# Fitting a helical minibinder to rhodanese

The surface this binder covers on its target, a bacterial rhodanese, is a small nonpolar patch bordered by charged and polar side chains. The 64-residue binder meets it with helices 1 and 3.

Target sequence: MEILTSKQMVALAKQDIQEVDVNKANEMIKDSKTLIVDVREPGEFAEGHIAGAVNVPRGVLEFKLDPENSKELEHLQKKDLPMLVYCRSGSRSALAVQSIQKLGYSLAVSMIGGMEQWSKDGLPATCK

Starting binder: SAEDPEEEVVRELVRAVRNPPDYPELVRRIERMLREGTFRNPRARFILQLLLNRVEVLERRAAQ

Modelled complex:
């Protein structure tokens, strides 16, 4: 078994998943049925996030999105809707999407550059 | 919407991708749907594009 760095793990995840840049992500979320999941920690979310995003920290994501484990987030457990998953820079969300594809979230995509690129490009954020 | 026939077809395909019996046939089916231009609902077309990519990844993984 080869020992990998975190950078290598992320690179491999990106081969398994679909990614969108911030402009495509902004297009996706104009459709109100697009699910938006922020996998950052709650403190990061509170400082600014994409409007309509639900905060589901990376460390609990699989359990919150598994209907066999939890009914708390039934509104996110819609496997037939596109799902935008993002974090601060795109690494956590790439690992997250790779993981939840195994739960059947085939329409989940990771946002390249995360909230950092979103903010750099001047796209709107909210604290609410 | 649940009432849109194109969305109903893509929901069936989403279920099929989770447990696909024949990846090459599923790829060809989705490619045909996109090529023929019969799907006009933008959400349904976007979902087909996502599914095509997903099934191609699964096909590649299964061949390893």
């Amino acid at each position: 078994m080869e020992i990998l760095t975190s950078k290598q793990m992320v690179a491999l995840a990106k081969q398994d998943i679909q990614e969108v840049d911030v402009n495509k992500a902004n297009e996706m979320i104009k459709d109100s049925k697009t699910l938006i999941v922020d996998v950052r920690e709650p403190g990061e979310f509170a400082e600014g996030h994409i409007a309509g995003a639900v905060n589901v920290p990376r460390g609990v994501l699989e359990f919150k999105l598994d209907p066999e484990n939890s009914k708390e987030l039934e509104h996110l457990q819609k496997k037939d809707l596109p799902m935008l998953v993002y974090c601060r820079s795109g690494s956590r969300s790439a690992l997250a999407v790779q993981s939840i594809q195994k739960l059947g979230y085939s329409l989940a995509v990771s946002m390249i550059g995360g909230m950092e690129q979103w903010s750099k490009d001047g796209l709107p954020a909210t604290c609410k | 919407s649940a009432e849109d026939p194109e969305e109903e077809v893509v929901r069936e395909l989403v279920r099929a991708v989770r447990n696909p019996p024949d990846y090459p046939e599923l790829v060809r089916r989705i490619e045909r749907m996109l090529r023929e231009g019969t799907f006009r609902n933008p959400r349904a077309r976007f979902i087909l594009q996502l599914l095509l990519n997903r099934v191609e990844v699964l096909e590649r993984r299964a061949a390893q």

The target's patch includes Met28, Pro82 and Leu107, with Asp16, Gln18, Asp31, Lys33 and Asp80 around it. From here on, residues belong to the binder unless marked as the target's. All structures and binding effects are computed, and none is measured.

## Round 1

On helix 3, Ile47 and Leu50 lie against target Pro82 and Leu107, while Gln49 grazes target Gln18. If we make Ile47→Arg/Gln49→Ser/Leu50→Phe, do we lose predicted affinity?

Result: Yes, it falls sharply, and the starting design remains the current lead. No reliable bound arrangement emerges. Charge or bulk on the nonpolar patch may be responsible.

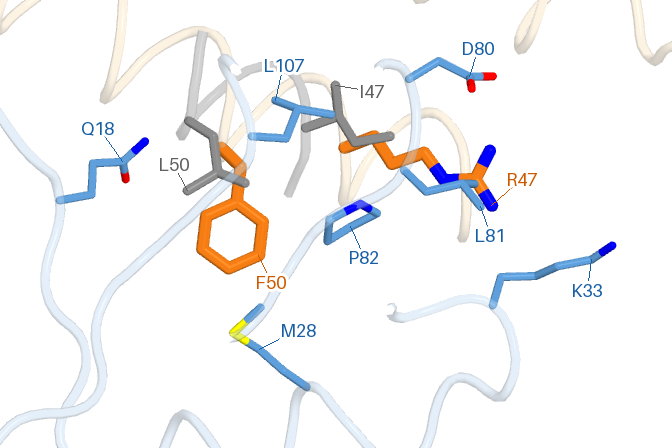
Leu50→Phe and Ile47→Arg, with old side chains gray and new ones orange, near target Gln18, Pro82 and Leu107 in blue. These views use one predicted model apiece and draw its polar contacts as dashes; the text goes by what most predictions agree on, which may be fewer bonds.

## Round 2

Val17 on helix 1 grazes target Ser106, and Pro21 on helix 2 has no steady contact. Arg43 on helix 3 forms a salt bridge with target Asp31, close to target Lys33. How does predicted affinity change with Val17→Leu/Pro21→Glu/Arg43→Gln?

Result: It rises, and all three mutations enter the current lead. Gln43 hydrogen-bonds to target Asp31 and Thr34, and Glu7 now pairs with target Lys33. Leu17 and Glu21 add no contacts. Relief of charge repulsion is plausible, though this round cannot assign the credit.

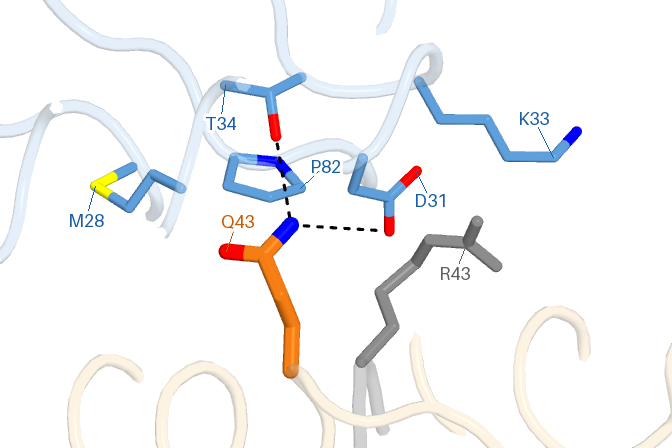
Arg43→Gln beside target Asp31, Lys33 and Thr34.

## Round 3

Leu50 nestles against target Gln18, Leu107 and Val109. After Leu50→Tyr, does predicted binding go down?

Result: Yes, steeply, and the binder cannot be placed with confidence. A large ring with a polar tip probably fits this site poorly.

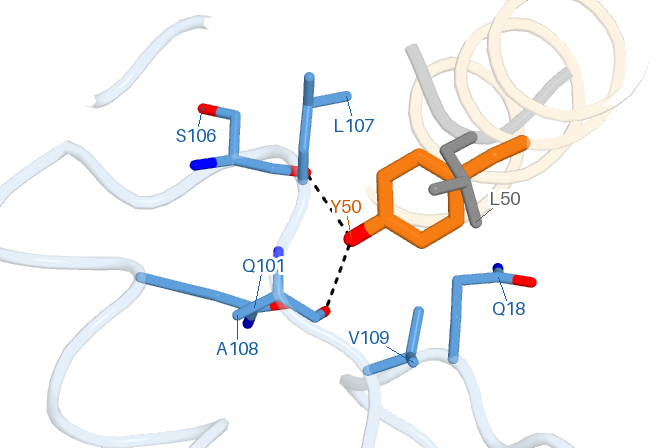
Leu50→Tyr among target Gln18, Leu107 and Val109.

## Round 4

Val9 on helix 1 has no steady contact, Gln43 bonds to target Asp31 and Thr34, and Leu51 on helix 3 touches target Leu107. Does Val9→Thr/Gln43→Arg/Leu51→Ala cost us predicted affinity?

Result: Yes, a great deal. Arg43 regains its salt bridge but lies against target Lys33, and Ala51 scarcely reaches target Leu107. Repulsion and lost packing may both contribute.

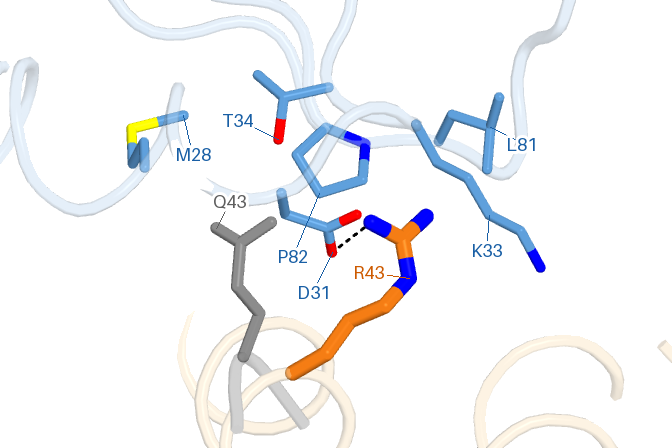
Gln43→Arg near target Asp31, Lys33 and Thr34.

## Round 5

Val14 on helix 1 touches target Lys79 and Asp80. On helix 3, Gln43 holds its hydrogen bonds and Arg54 rests on target Gln101. What does Val14→Asp/Gln43→Tyr/Arg54→Tyr do to predicted affinity?

Result: It drops sharply, leaving no dependable complex. One possible cause is the new negative charge beside target Asp80.

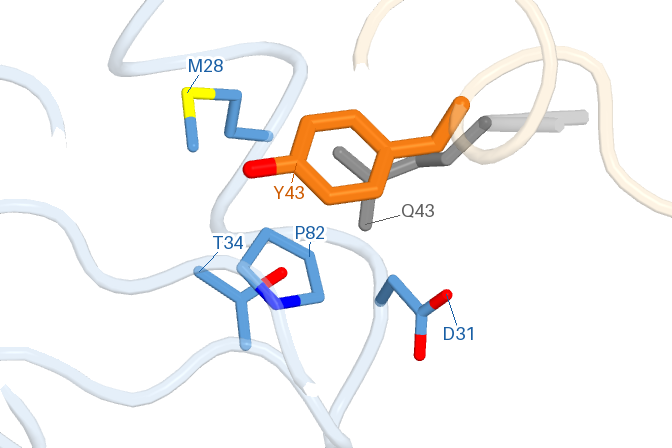
Gln43→Tyr, laid onto the earlier design's pose, near target Asp31 and Thr34.

## Round 6

Return to Leu50, set against target Gln18, Leu107 and Val109. Does modelled binding weaken after Leu50→His?

Result: Yes, greatly. His50 hydrogen-bonds to target Gln18 and the backbone of target Ser106, but misses target Val109. Polar bonds apparently cannot replace leucine's nonpolar fit.

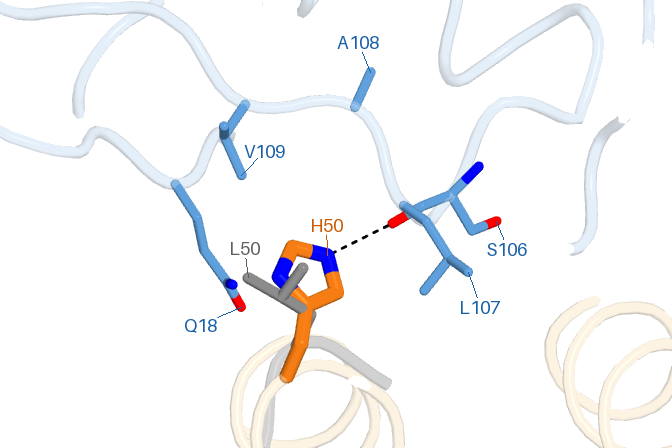
Leu50→His among target Gln18, Ser106, Leu107 and Val109.

## Round 7

On helix 1, Glu7 pairs with target Lys33 and Val10 touches target Asp80. Phe46 on helix 3 covers target Val20, Lys24 and Met28. If we make Glu7→Val/Val10→Tyr/Phe46→Trp, do we lose predicted affinity?

Result: Yes, heavily. Trp46 keeps the same partners, while Val7 and Tyr10 only brush target Asp80. Looser helix 1 contacts may matter, although Asp4 takes over the salt bridge.

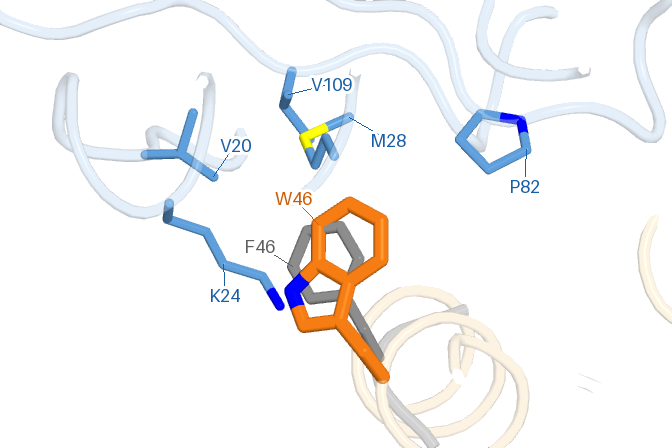
Phe46→Trp beside target Val20, Lys24 and Met28.

## Round 8

Now take Phe46 alone, over target Val20, Lys24 and Met28. How does predicted affinity respond to Phe46→Leu?

Result: It holds about steady, and the current lead keeps phenylalanine. Leu46 touches target Met28 and Pro82, suggesting that a nonpolar side chain can serve here without a ring.

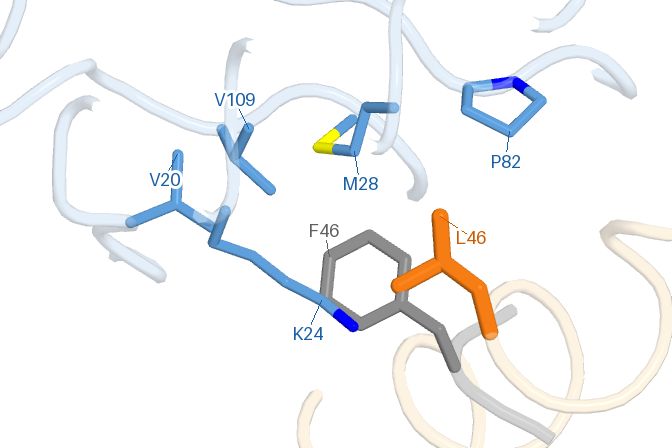
Phe46→Leu with target Val20, Lys24, Met28 and Pro82.

## Round 9

Gln43 hydrogen-bonds to target Asp31 and Thr34. After Gln43→Arg alone, does predicted binding go down?

Result: Yes, it does. Arg43 bridges to target Asp31 but brings its positive charge near target Lys33, which likely makes neutral glutamine the better match. The loss is smaller than in round 4, so the other mutations there probably added harm.

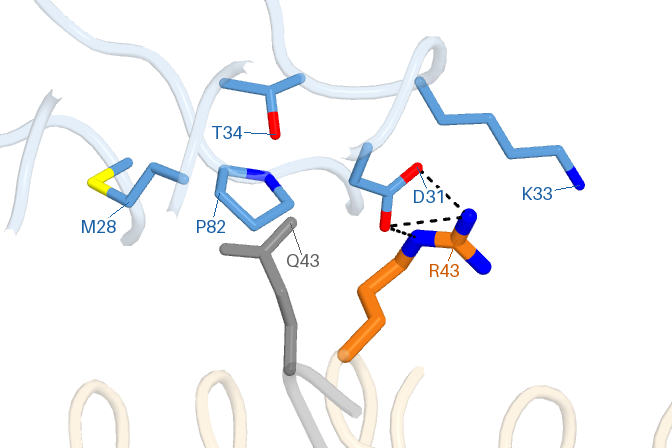
Gln43→Arg beside target Asp31, Lys33 and Thr34.

## Round 10

Arg54 rests on target Gln101. If we make Arg54→Lys, do we give up predicted affinity?

Result: Yes, it falls, even though Lys54 hydrogen-bonds to target Gln101. The contacts do not clearly explain this. Since the charge is unchanged, arginine's reach or broad, flat end may matter.

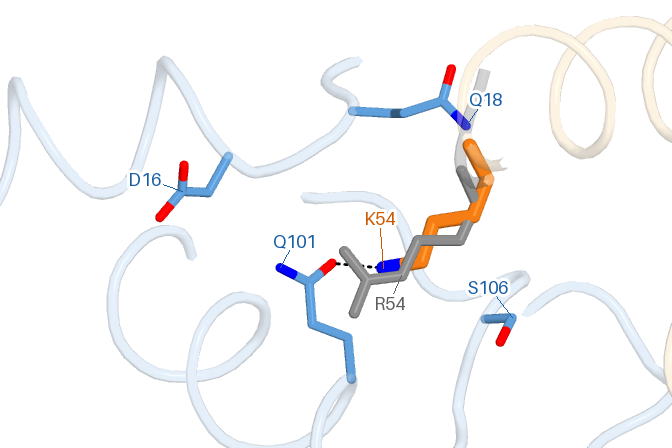
Arg54→Lys near target Asp16, Gln18 and Gln101.

## Round 11

Asn41, in a loop, only grazes target Asp31. What change in predicted affinity follows Asn41→His?

Result: It stays about level, and the mutation is not kept. His41 makes no lasting contact, so this position seems peripheral.

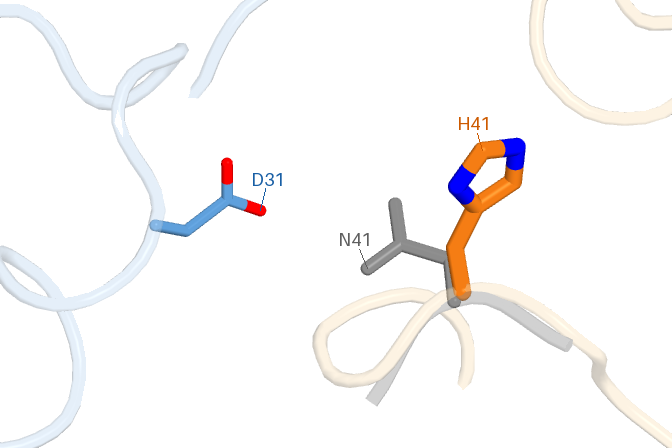
Asn41→His near target Asp31.

## Round 12

Along helix 3, Leu50 meets the nonpolar patch, Arg54 touches target Gln101, and Arg61 forms a salt bridge with target Asp16. Is predicted binding weaker after Leu50→Phe/Arg54→Trp/Arg61→Gln?

Result: Yes, far weaker, with no trustworthy placement. Crowding by two rings and removal of the salt bridge are both plausible causes.

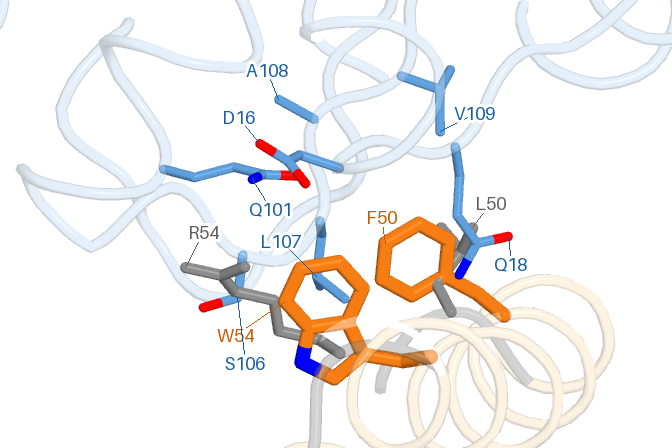
Leu50→Phe and Arg54→Trp near target Gln18, Gln101 and Leu107.

## Round 13

Val14 touches target Lys79 and Asp80, Leu51 meets target Leu107, and Arg54 meets target Gln101. Do we lose predicted affinity with Val14→His/Leu51→Trp/Arg54→Pro?

Result: Yes, severely, and the binder's position becomes uncertain. Proline lacks the backbone hydrogen that a helix uses for bonding and may distort helix 3, but its effect is not isolated.

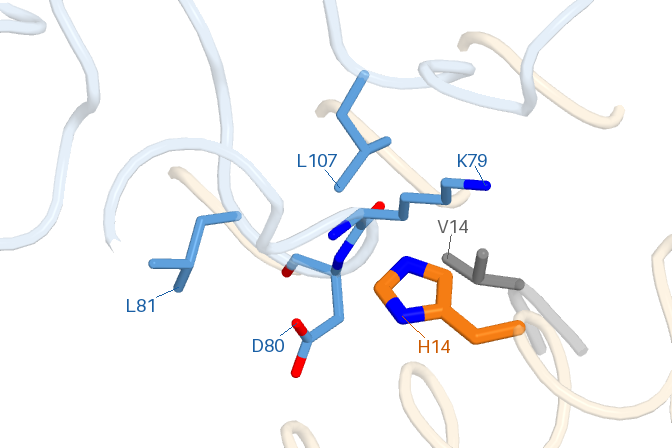
Val14→His, laid onto the earlier design's pose, near target Lys79 and Asp80.

## Round 14

Leu17 brushes target Ser106, Asn53 on helix 3 hydrogen-bonds to target Gln18, and Arg54 touches target Gln101. Where does Leu17→Tyr/Asn53→Gln/Arg54→Lys take predicted affinity?

Result: Far down, with no convincing complex. Lys54 alone costs less, so one or both of the other mutations probably contribute.

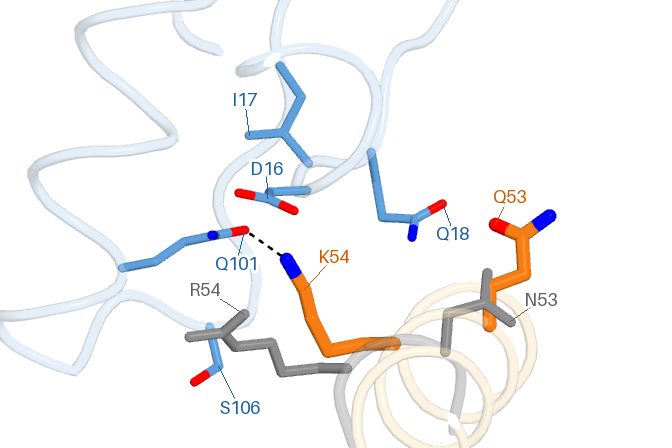
Arg54→Lys and Asn53→Gln near target Asp16, Gln18 and Gln101.

## Round 15

Val57 on helix 3 scarcely reaches target Asp16. After Val57→Ile, does predicted binding go down?

Result: No, it goes up, and Ile57 joins the current lead. It settles against target Asp16, while Arg54 gains hydrogen bonds to that residue's backbone and to target Gln101. Leu50 adds a backbone hydrogen bond to target Gln18. The extra carbon may fill a gap and seat the helix better.

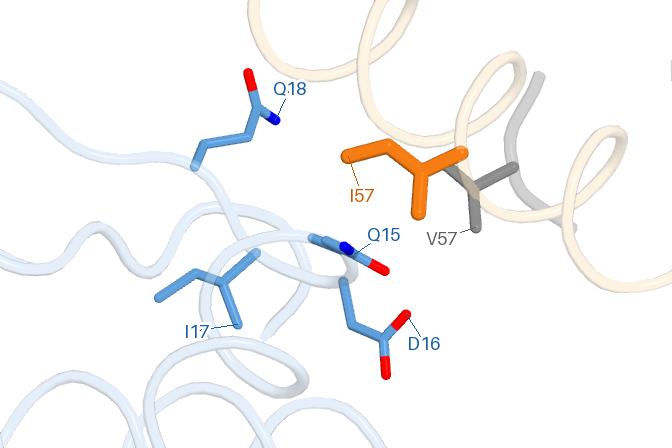
Val57→Ile beside target Gln15, Asp16 and Gln18.

## Round 16

Arg61 lies against target Asp16 in a salt bridge. If we make Arg61→Lys, do we lose predicted affinity?

Result: No, it is roughly kept, and the current lead retains arginine. Lys61 makes the same contacts, suggesting that either positive side chain serves.

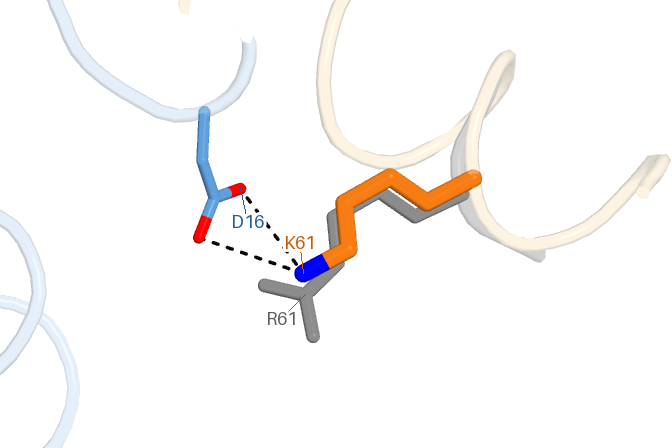
Arg61→Lys beside target Asp16.

## Round 17

Phe46 covers target Lys24 and Met28, Leu50 meets target Gln18, Leu107 and Val109, and Ile57 touches target Asp16. How does predicted affinity change with Phe46→Gln/Leu50→Trp/Ile57→Ala?

Result: It plunges, and no clear bound arrangement remains. Added polarity at 46, bulk at 50 and shorter reach at 57 could each spoil the packing.

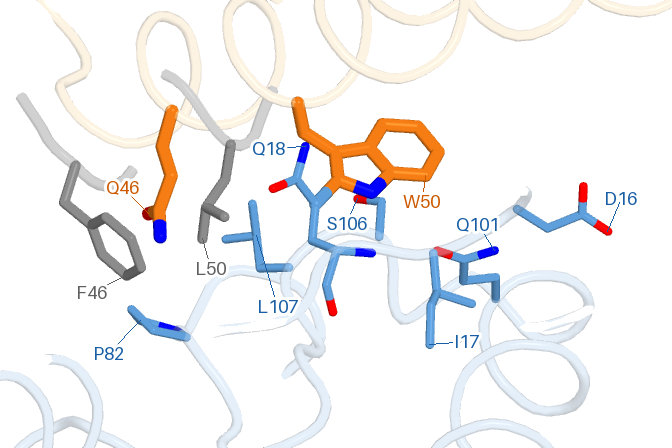
Leu50→Trp and Phe46→Gln with target Gln18, Pro82 and Leu107.

## What this target wants from a binder

The best design carries Val17→Leu/Pro21→Glu/Arg43→Gln/Val57→Ile. It is predicted to bind better than the start, with a confidently modelled interface.

Final binder: SAEDPEEEVVRELVRALRNPEDYPELVRRIERMLREGTFRNPQARFILQLLLNRVEILERRAAQ

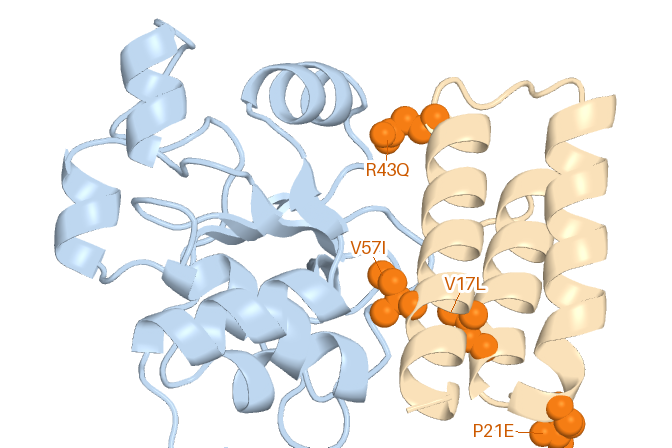
The final complex, with the target pale blue, the binder pale orange and side chains that differ from the start as orange spheres.

The predictions favor a nonpolar face on helix 3, with Ile47, Leu50 and Leu51 gathered around target Leu107 and phenylalanine or leucine at 46 over target Met28. Position 50 looks especially selective, since every ring tried there, alone or in combination, comes with a large predicted loss.

Around that center, they favor neutral glutamine at 43, arginine over lysine at 54, isoleucine over valine at 57, and either arginine or lysine at 61. Asn53 bonds to target Gln18, and helix 1 adds packing through Val10 and Val14 and salt bridges through Glu7 and Arg11, though none of these five is tested alone.

The predictions argue against bulky or polar rings at 50 and positive charge beside target Lys33. They also discourage trading a snug nonpolar contact for a hydrogen bond.